# Fitting a minibinder to a JAB domain-containing protein

The starting design is an 83-residue minibinder with two helices, resting against a mostly helical surface of a JAB domain-containing protein from Chloroflexota. Every structure and outcome here is a model's prediction rather than a measurement.

Target: MAATGGHWSKSARGSLDCRPAGGQLQHQRITEFAPHDAALIEGTRRHGKEMGYLIFADGTVSKAVTGGQTSISTAKLRQVTGLQSTEGGVFTHTHPAHKEVPSTLSPADIAFAAYHNLAEIRAVALTASGKVKVYSMKRGPKGWPSPSEIKYDHKHFTRQLNARARAVGMGDAEWYKAHEVYWQEYAKAWGLTYEEHWQ

Starting binder: FKYSFSFSLSAFSPSLSIAENKELIIPLTVPIFLVSRRLYELEESGDGASEEEMAELRRQLRELERMLRRVERRVRRQEEEER

This is the structural model for those sequences.
Amino acid sequence: MAATGGHWSKSARGSLDCRPAGGQLQHQRITEFAPHDAALIEGTRRHGKEMGYLIFADGTVSKAVTGGQTSISTAKLRQVTGLQSTEGGVFTHTHPAHKEVPSTLSPADIAFAAYHNLAEIRAVALTASGKVKVYSMKRGPKGWPSPSEIKYDHKHFTRQLNARARAVGMGDAEWYKAHEVYWQEYAKAWGLTYEEHWQ
Amino acid sequence: FKYSFSFSLSAFSPSLSIAENKELIIPLTVPIFLVSRRLYELEESGDGASEEEMAELRRQLRELERMLRRVERRVRRQEEEER
């Protein structure tokens, strides 16, 4: 298990900054996503529902799947994947606009990625003003934590955060930002890769 | 599961606004949770090889909690003064 070096290396302000995108491989994958993401965004704007698609491990792309306002079920996913394995695939889905602040990946999203042993899960979050923020969590060399660990950890973090929010009157913007910071640090702790960027 | 963390005490300047103080809750709450989680895991394992790590995590947790309580008190005082 992990050992500490005896001190903490991040400043309070510095640990909250988004990382820039980079690398040759990441650029290629961004180009691969763009037309499919654009189609999902238009569909979600029109209907207010989550939409998604899977890139299989062999690089083939599923048809788009439409879910409900807050989720896409495994049954819905199977309608576009059939019997083909989702292992090592990349699942991308949208979060419909509800507030000006975009909503990052949920614990259910990460647990879904772990359950299907995805290589990556992405959320394309819309805001009320029409902006788009993309969130990504990539599997690490040691795999994912179990689905139950992911949900349990997030539940207890959120309980702790909510208690503090009540004590000091934290607003929605701070509350949503805290979950972005949580995933960033949680990913580091588990050897995962968390990334986010405004489109 | 590994965890490393450092703080600058100057980030807690008494001149910070209510909004700036509220933003400090985030970088304190997340590491408090993660340190607590790691400590719980080590305590449940019962492995004596982790005693030095547990001692350091307990020290870090105490310091983080002290800083968080200071920020929370400052926010409450500032809100009372503005009413």

The binder's first helix supplies most of the interface. Ile25, Ile26, Val30 and Phe33 lie along a strip of the target that includes Met170, Val181, Phe157 and Tyr182, while Arg37 forms salt bridges with target Glu149 and Asp153. The binder's N-terminal loop reaches target Ala189, and its second helix meets target Arg164.

Each candidate carries replacements in the binder and is compared with the reference, the best design so far.

## Ser6Glu and Phe12Val

Problem: What happens when two residues in the N-terminal loop change?

Solution: Ser6Glu with Phe12Val is predicted to be neutral, so the reference stands. Neither position holds a steady contact with the target before or after, which may explain the tolerance.

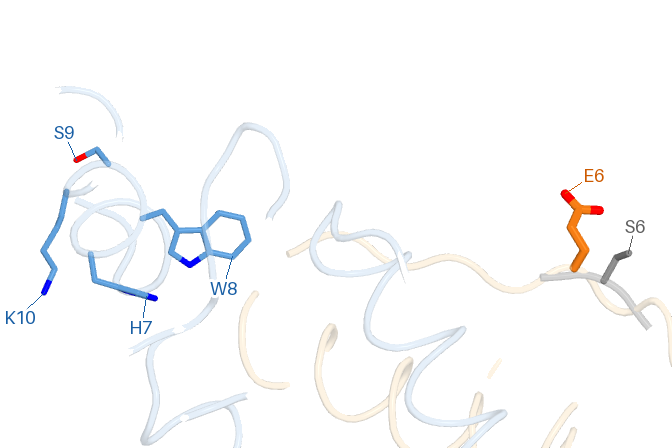
Ser6Glu near target His7, Trp8, Ser9 and Lys10, with the old side chain gray, the new one orange and target residues blue. Throughout, dashed lines are the polar contacts of just the one model drawn; the description keeps to bonds found in a majority of the models.

## Gln60Ser

Problem: Does side-chain length matter at position 60, in the second helix?

Solution: Gln60Ser brings no predicted change and is left behind. The pose shifts, but neither polar side chain engages the target consistently.

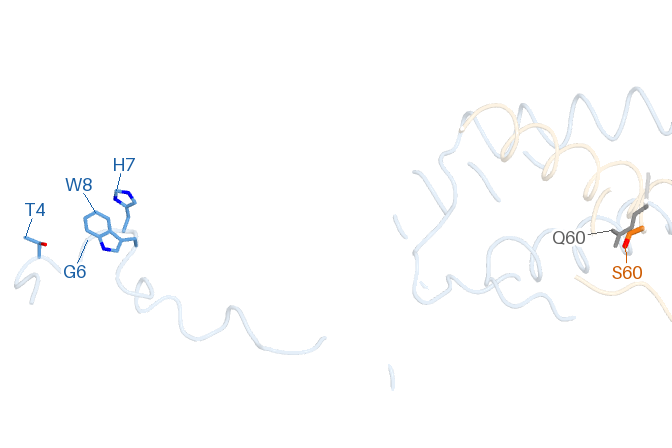
Gln60Ser near target Thr4, Gly6, His7 and Trp8.

## Phe33Tyr and Glu53Met

Problem: How does a ring hydroxyl in the first helix fare alongside a methionine in the second?

Solution: Phe33Tyr with Glu53Met is computed to be neutral and is not kept. Phe33 packs against target Asp153, His156, Phe157 and Tyr182. In a shifted pose, tyrosine adds a hydrogen bond to Asp153 and trades Tyr182 for Gln160, plausibly an even exchange. Position 53 stays clear of the target.

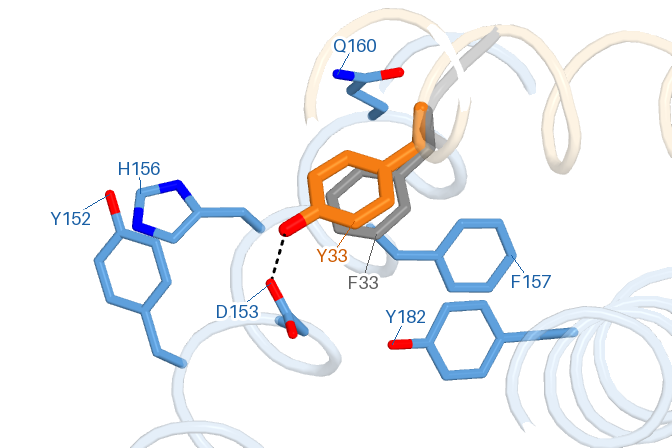
Phe33Tyr among target Asp153, His156, Phe157, Gln160 and Tyr182.

## Thr29Ala and Leu34Ile

Problem: What follows from trimming one first-helix side chain and reshaping another?

Solution: Thr29Ala with Leu34Ile is expected to bind about as well as the reference, which stays. As the pose moves, alanine nearly loses threonine's contact with target Arg164, while isoleucine extends leucine's packing from target Glu185 to Tyr186 and Trp190. The two effects may cancel.

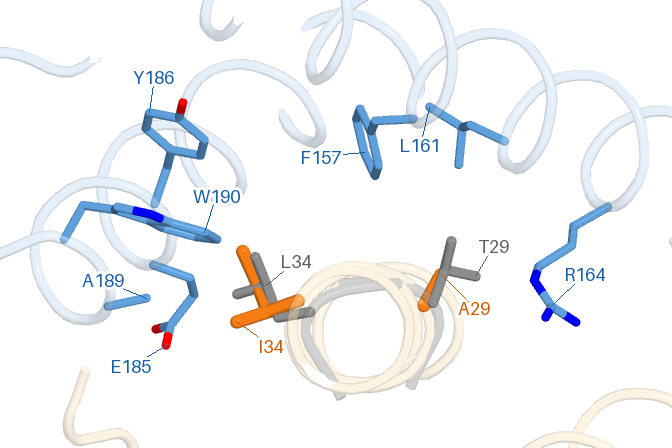
Thr29Ala and Leu34Ile with target Arg164, Glu185, Tyr186 and Trp190.

## Glu52Ala and Glu79Gln

Problem: What does removing two negative charges from the second helix do?

Solution: Glu52Ala with Glu79Gln gives a predicted gain and becomes the reference. Neither glutamate has a steady partner on the target, nor does Ala52. In the new pose, Gln79 hydrogen-bonds to the backbone of target Val168. An amide can donate a hydrogen bond where a carboxylate cannot, an appealing explanation, although neither replacement is tested alone.

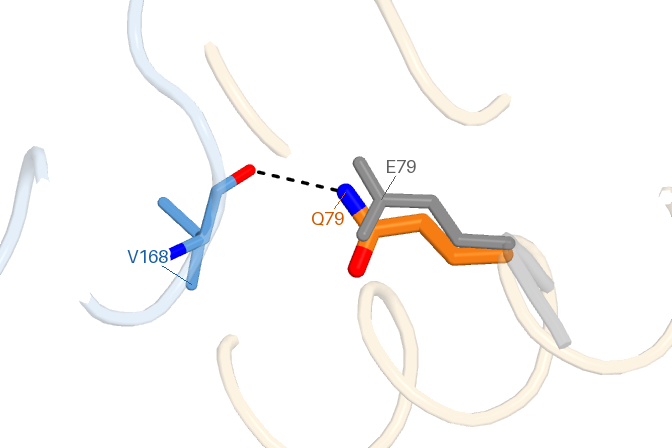
Glu79Gln beside target Val168.

## Lys2Ser

Problem: How does a small polar residue do near the N-terminus?

Solution: Lys2Ser is predicted to be neutral and is not adopted. Lys2 shares a backbone-to-backbone hydrogen bond with target Ala189, which serine only grazes. Binder Glu72 also loses its salt bridge to target Arg164, so neither link appears essential.

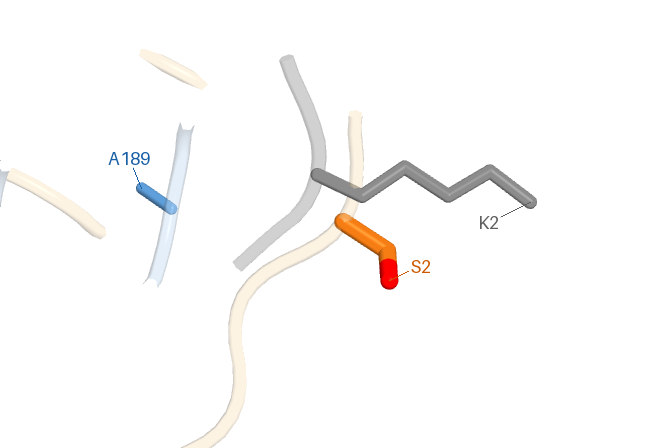
Lys2Ser beside target Ala189.

## Phe33His and Arg76Leu

Problem: What comes of a histidine in the first helix and a leucine in the second?

Solution: Phe33His with Arg76Leu is computed to be unfavorable and is dropped. Histidine hydrogen-bonds to target His156 and keeps its packing there and on Phe157, but lacks phenylalanine's contacts with Asp153 and Tyr182. The smaller, more polar ring may cover this patch less well. Position 76 only brushes target Ala167 either way, though it could share the blame.

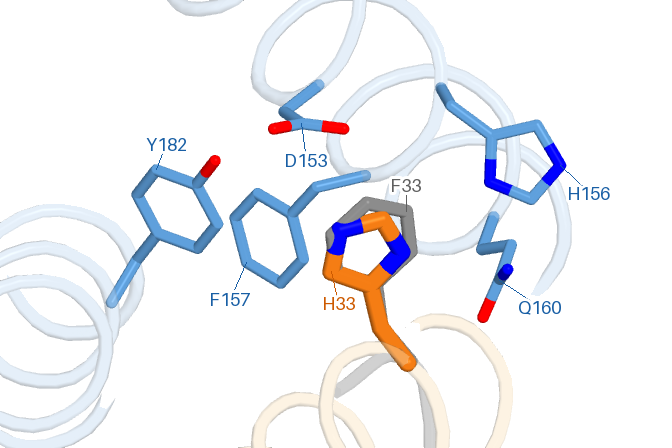
Phe33His among target Asp153, His156, Phe157 and Tyr182.

## Val30Ile

Problem: What difference does one extra carbon make at position 30?

Solution: Val30Ile produces a large predicted loss, and valine stays. Both side chains pack against target Phe157, Val181, Tyr182 and Glu185, so the partners alone do not explain it. Nearby, binder Thr29 gains target Phe157 and Ile26 loses target Lys177. Perhaps the site is snug enough that extra bulk disturbs how the helix sits.

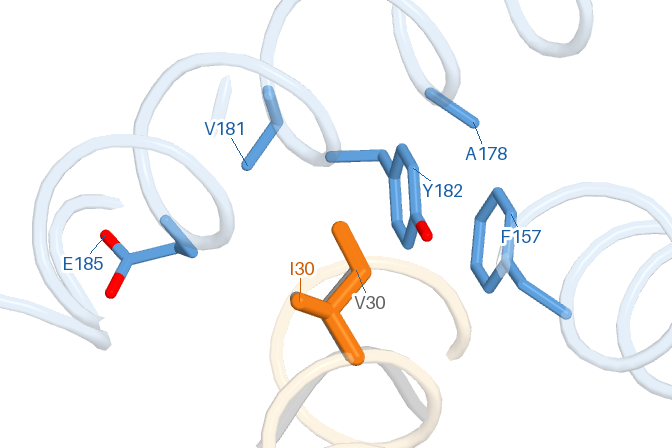
Val30Ile among target Phe157, Val181, Tyr182 and Glu185, with the old binder laid onto the new pose.

## Val30Leu and Ile32His

Problem: How does leucine fare at position 30, with a histidine two residues along?

Solution: Val30Leu with Ile32His is expected to be a far weaker binder and is discarded. No reliable pose emerges, so the new contacts are unknown. Ile32 only skims target Gln160 and Arg164, whereas Val30 is well surrounded. Crowding at position 30 would fit the isoleucine result, but the histidine may contribute.

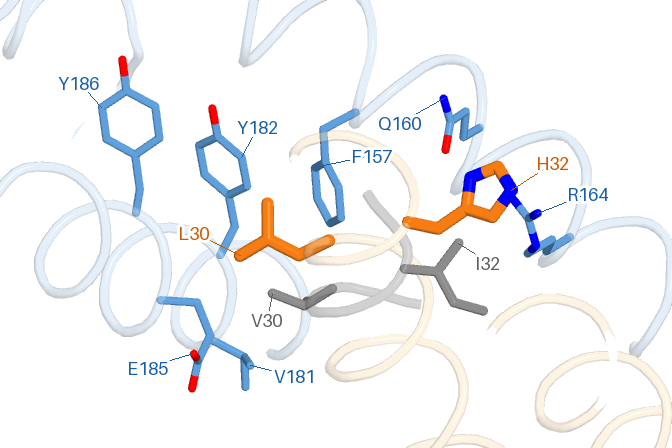
Val30Leu and Ile32His near target Phe157, Gln160, Arg164, Val181 and Tyr182.

## Pro27Glu

Problem: What happens when a proline in the first helix becomes glutamate?

Solution: Pro27Glu is predicted to be beneficial, making it the new reference. Neither residue touches the target steadily here, so the effect looks indirect. Proline lacks the backbone NH that helices use for hydrogen bonding, and replacing it may let this helix settle differently. The pose does shift: binder Leu34 gains packing on target Tyr186 and Glu72 on target Arg164, while Ile26 leaves target Lys177.

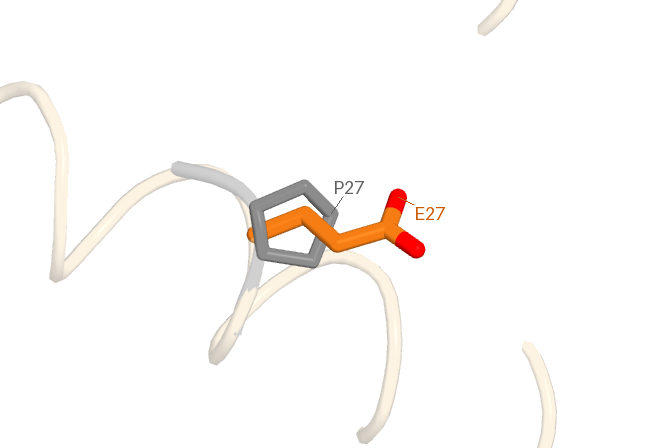
Pro27Glu, with the old binder laid onto the new pose and no target residue close enough to draw.

## Lys2Leu and Ile26Lys

Problem: What results from taking a lysine out of the loop and putting one into the first helix?

Solution: Lys2Leu with Ile26Lys is computed to be strongly unfavorable, leaving the reference in place. This candidate cannot be placed confidently on the target. In the reference, Lys2 bonds to target Ala189 through its backbone, and Ile26 packs against target Glu174, Ala178 and Val181. A long, charged lysine may suit that partly nonpolar spot poorly, though the two replacements cannot be separated.

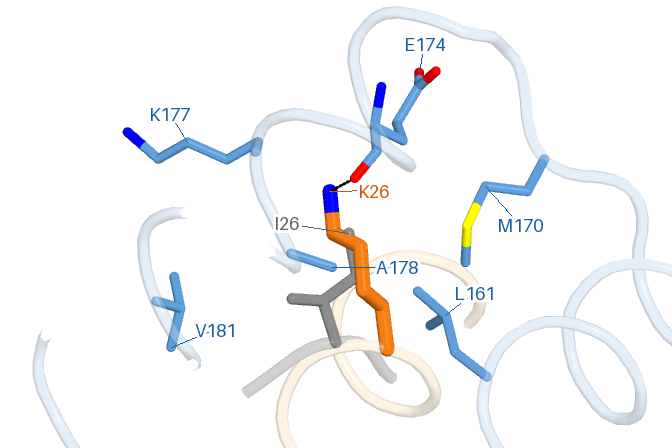
Ile26Lys near target Met170, Glu174, Lys177, Ala178 and Val181.

## Ile26Ala and Leu61Ile

Problem: How does alanine do at position 26, paired with an isoleucine in the second helix?

Solution: Ile26Ala with Leu61Ile is expected to be a stronger binder and takes over as the reference. Alanine keeps target Glu174, gives up Ala178 and Val181, and meets Met170. Position 61 has no lasting target contact either way.

As the pose shifts, binder Lys22 packs against target Val168 and Gly169, and Glu23 against target Lys177. Binder Thr29 and Glu72 lose packing on target Arg164, and the Glu72 salt bridge breaks. A smaller side chain may let this end of the helix move closer, but the credit belongs to the pair.

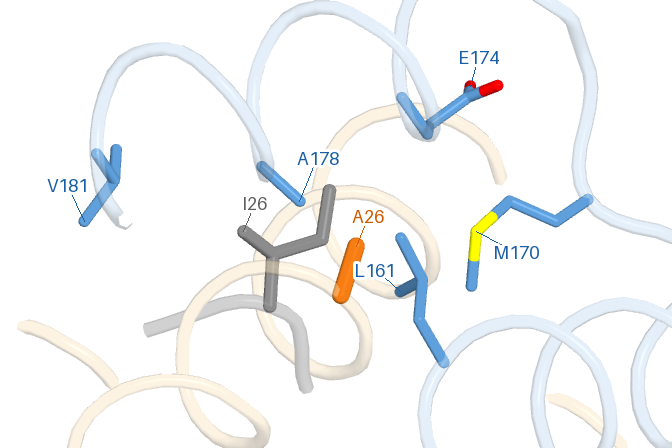
Ile26Ala near target Met170, Glu174, Ala178 and Val181.

## Gly48Pro

Problem: What does stiffening the loop between the helices do?

Solution: Gly48Pro makes no predicted difference and is not carried forward. Proline restricts the backbone far more than glycine does, but neither has a steady target contact.

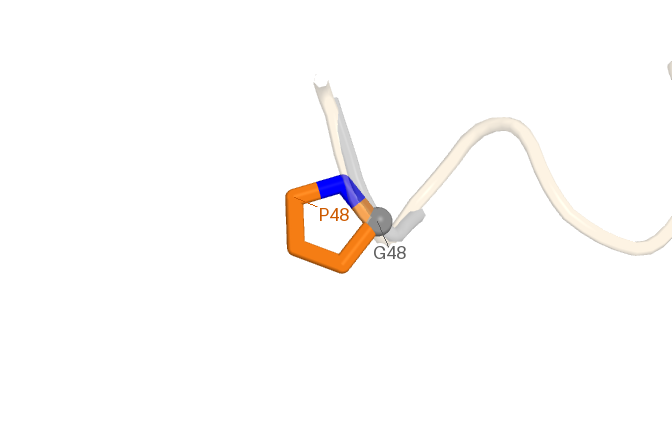
Gly48Pro, with the old binder laid onto the new pose and no target residue near enough to show.

## Phe1Met and Lys2Ser

Problem: What happens when the first two residues change together?

Solution: Phe1Met with Lys2Ser is computed to be neutral, and the reference holds. Despite a shift in pose, methionine packs against target Ala189 and Trp190 as phenylalanine does. Serine keeps the backbone hydrogen bond to Ala189 this time, so that bond does not require lysine.

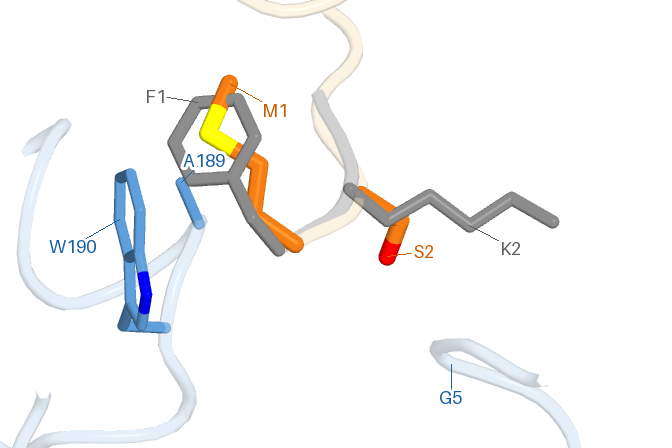
Phe1Met and Lys2Ser beside target Ala189 and Trp190, with the old binder laid onto the new pose.

## Phe1Met and Pro31Ala

Problem: How does the same methionine fare with alanine replacing a first-helix proline?

Solution: Phe1Met with Pro31Ala is predicted to be deleterious and is set aside. Position 1 leaves target Ala189 and Trp190 and merely grazes Lys188, while binder Lys2 and Tyr3 also lose Ala189. Binder Glu23 loses target Lys177, though Ala26 gains target Ala178. Position 31 has no steady target contact in either form. Since methionine is tolerated in the previous candidate, Pro31Ala or the combination may cause the shift that loosens the loop.

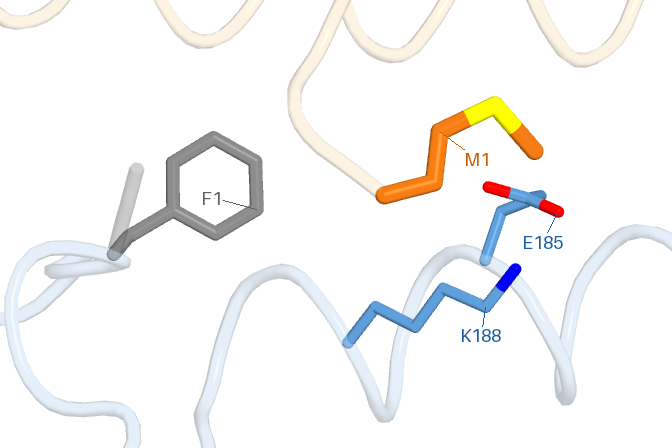
Phe1Met near target Glu185 and Lys188, with the old binder laid onto the new pose.

## What this target wants from a binder

The best design carries Ile26Ala, Pro27Glu, Glu52Ala, Leu61Ile and Glu79Gln. It is expected to be a far stronger binder than the start, and its interface is modelled with confidence.

Final binder: FKYSFSFSLSAFSPSLSIAENKELIAELTVPIFLVSRRLYELEESGDGASEAEMAELRRQIRELERMLRRVERRVRRQQEEER

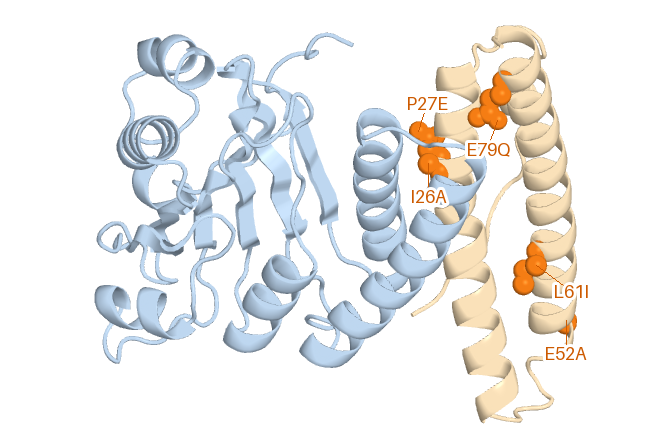
The final complex, with the target pale blue, the binder pale orange and side chains that differ from the start as orange spheres.

The predictions favor a helix with closely fitted nonpolar side chains: valine at position 30 against target Phe157, Val181 and Tyr182, phenylalanine or tyrosine at 33, and leucine or isoleucine at 34. Alanine at 26 features in the best design, joining binder Ile25 against target Met170. Glutamate is preferred to proline at 27 and ends up packing against target Val181.

Polar contacts frame this core. Binder Arg37 pairs with target Glu149 and Asp153, Thr29 hydrogen-bonds to target Arg164, and Lys22 and Gln79 bond to the backbone of target Val168. The N-terminal loop lies against target Ala189 and Trp190, with some latitude in its side chains.

The clearest thing to avoid, according to the predictions, is extra bulk at position 30. Lysine at 26, histidine at 33 and alanine at 31 also warrant caution, although each appears only alongside another replacement.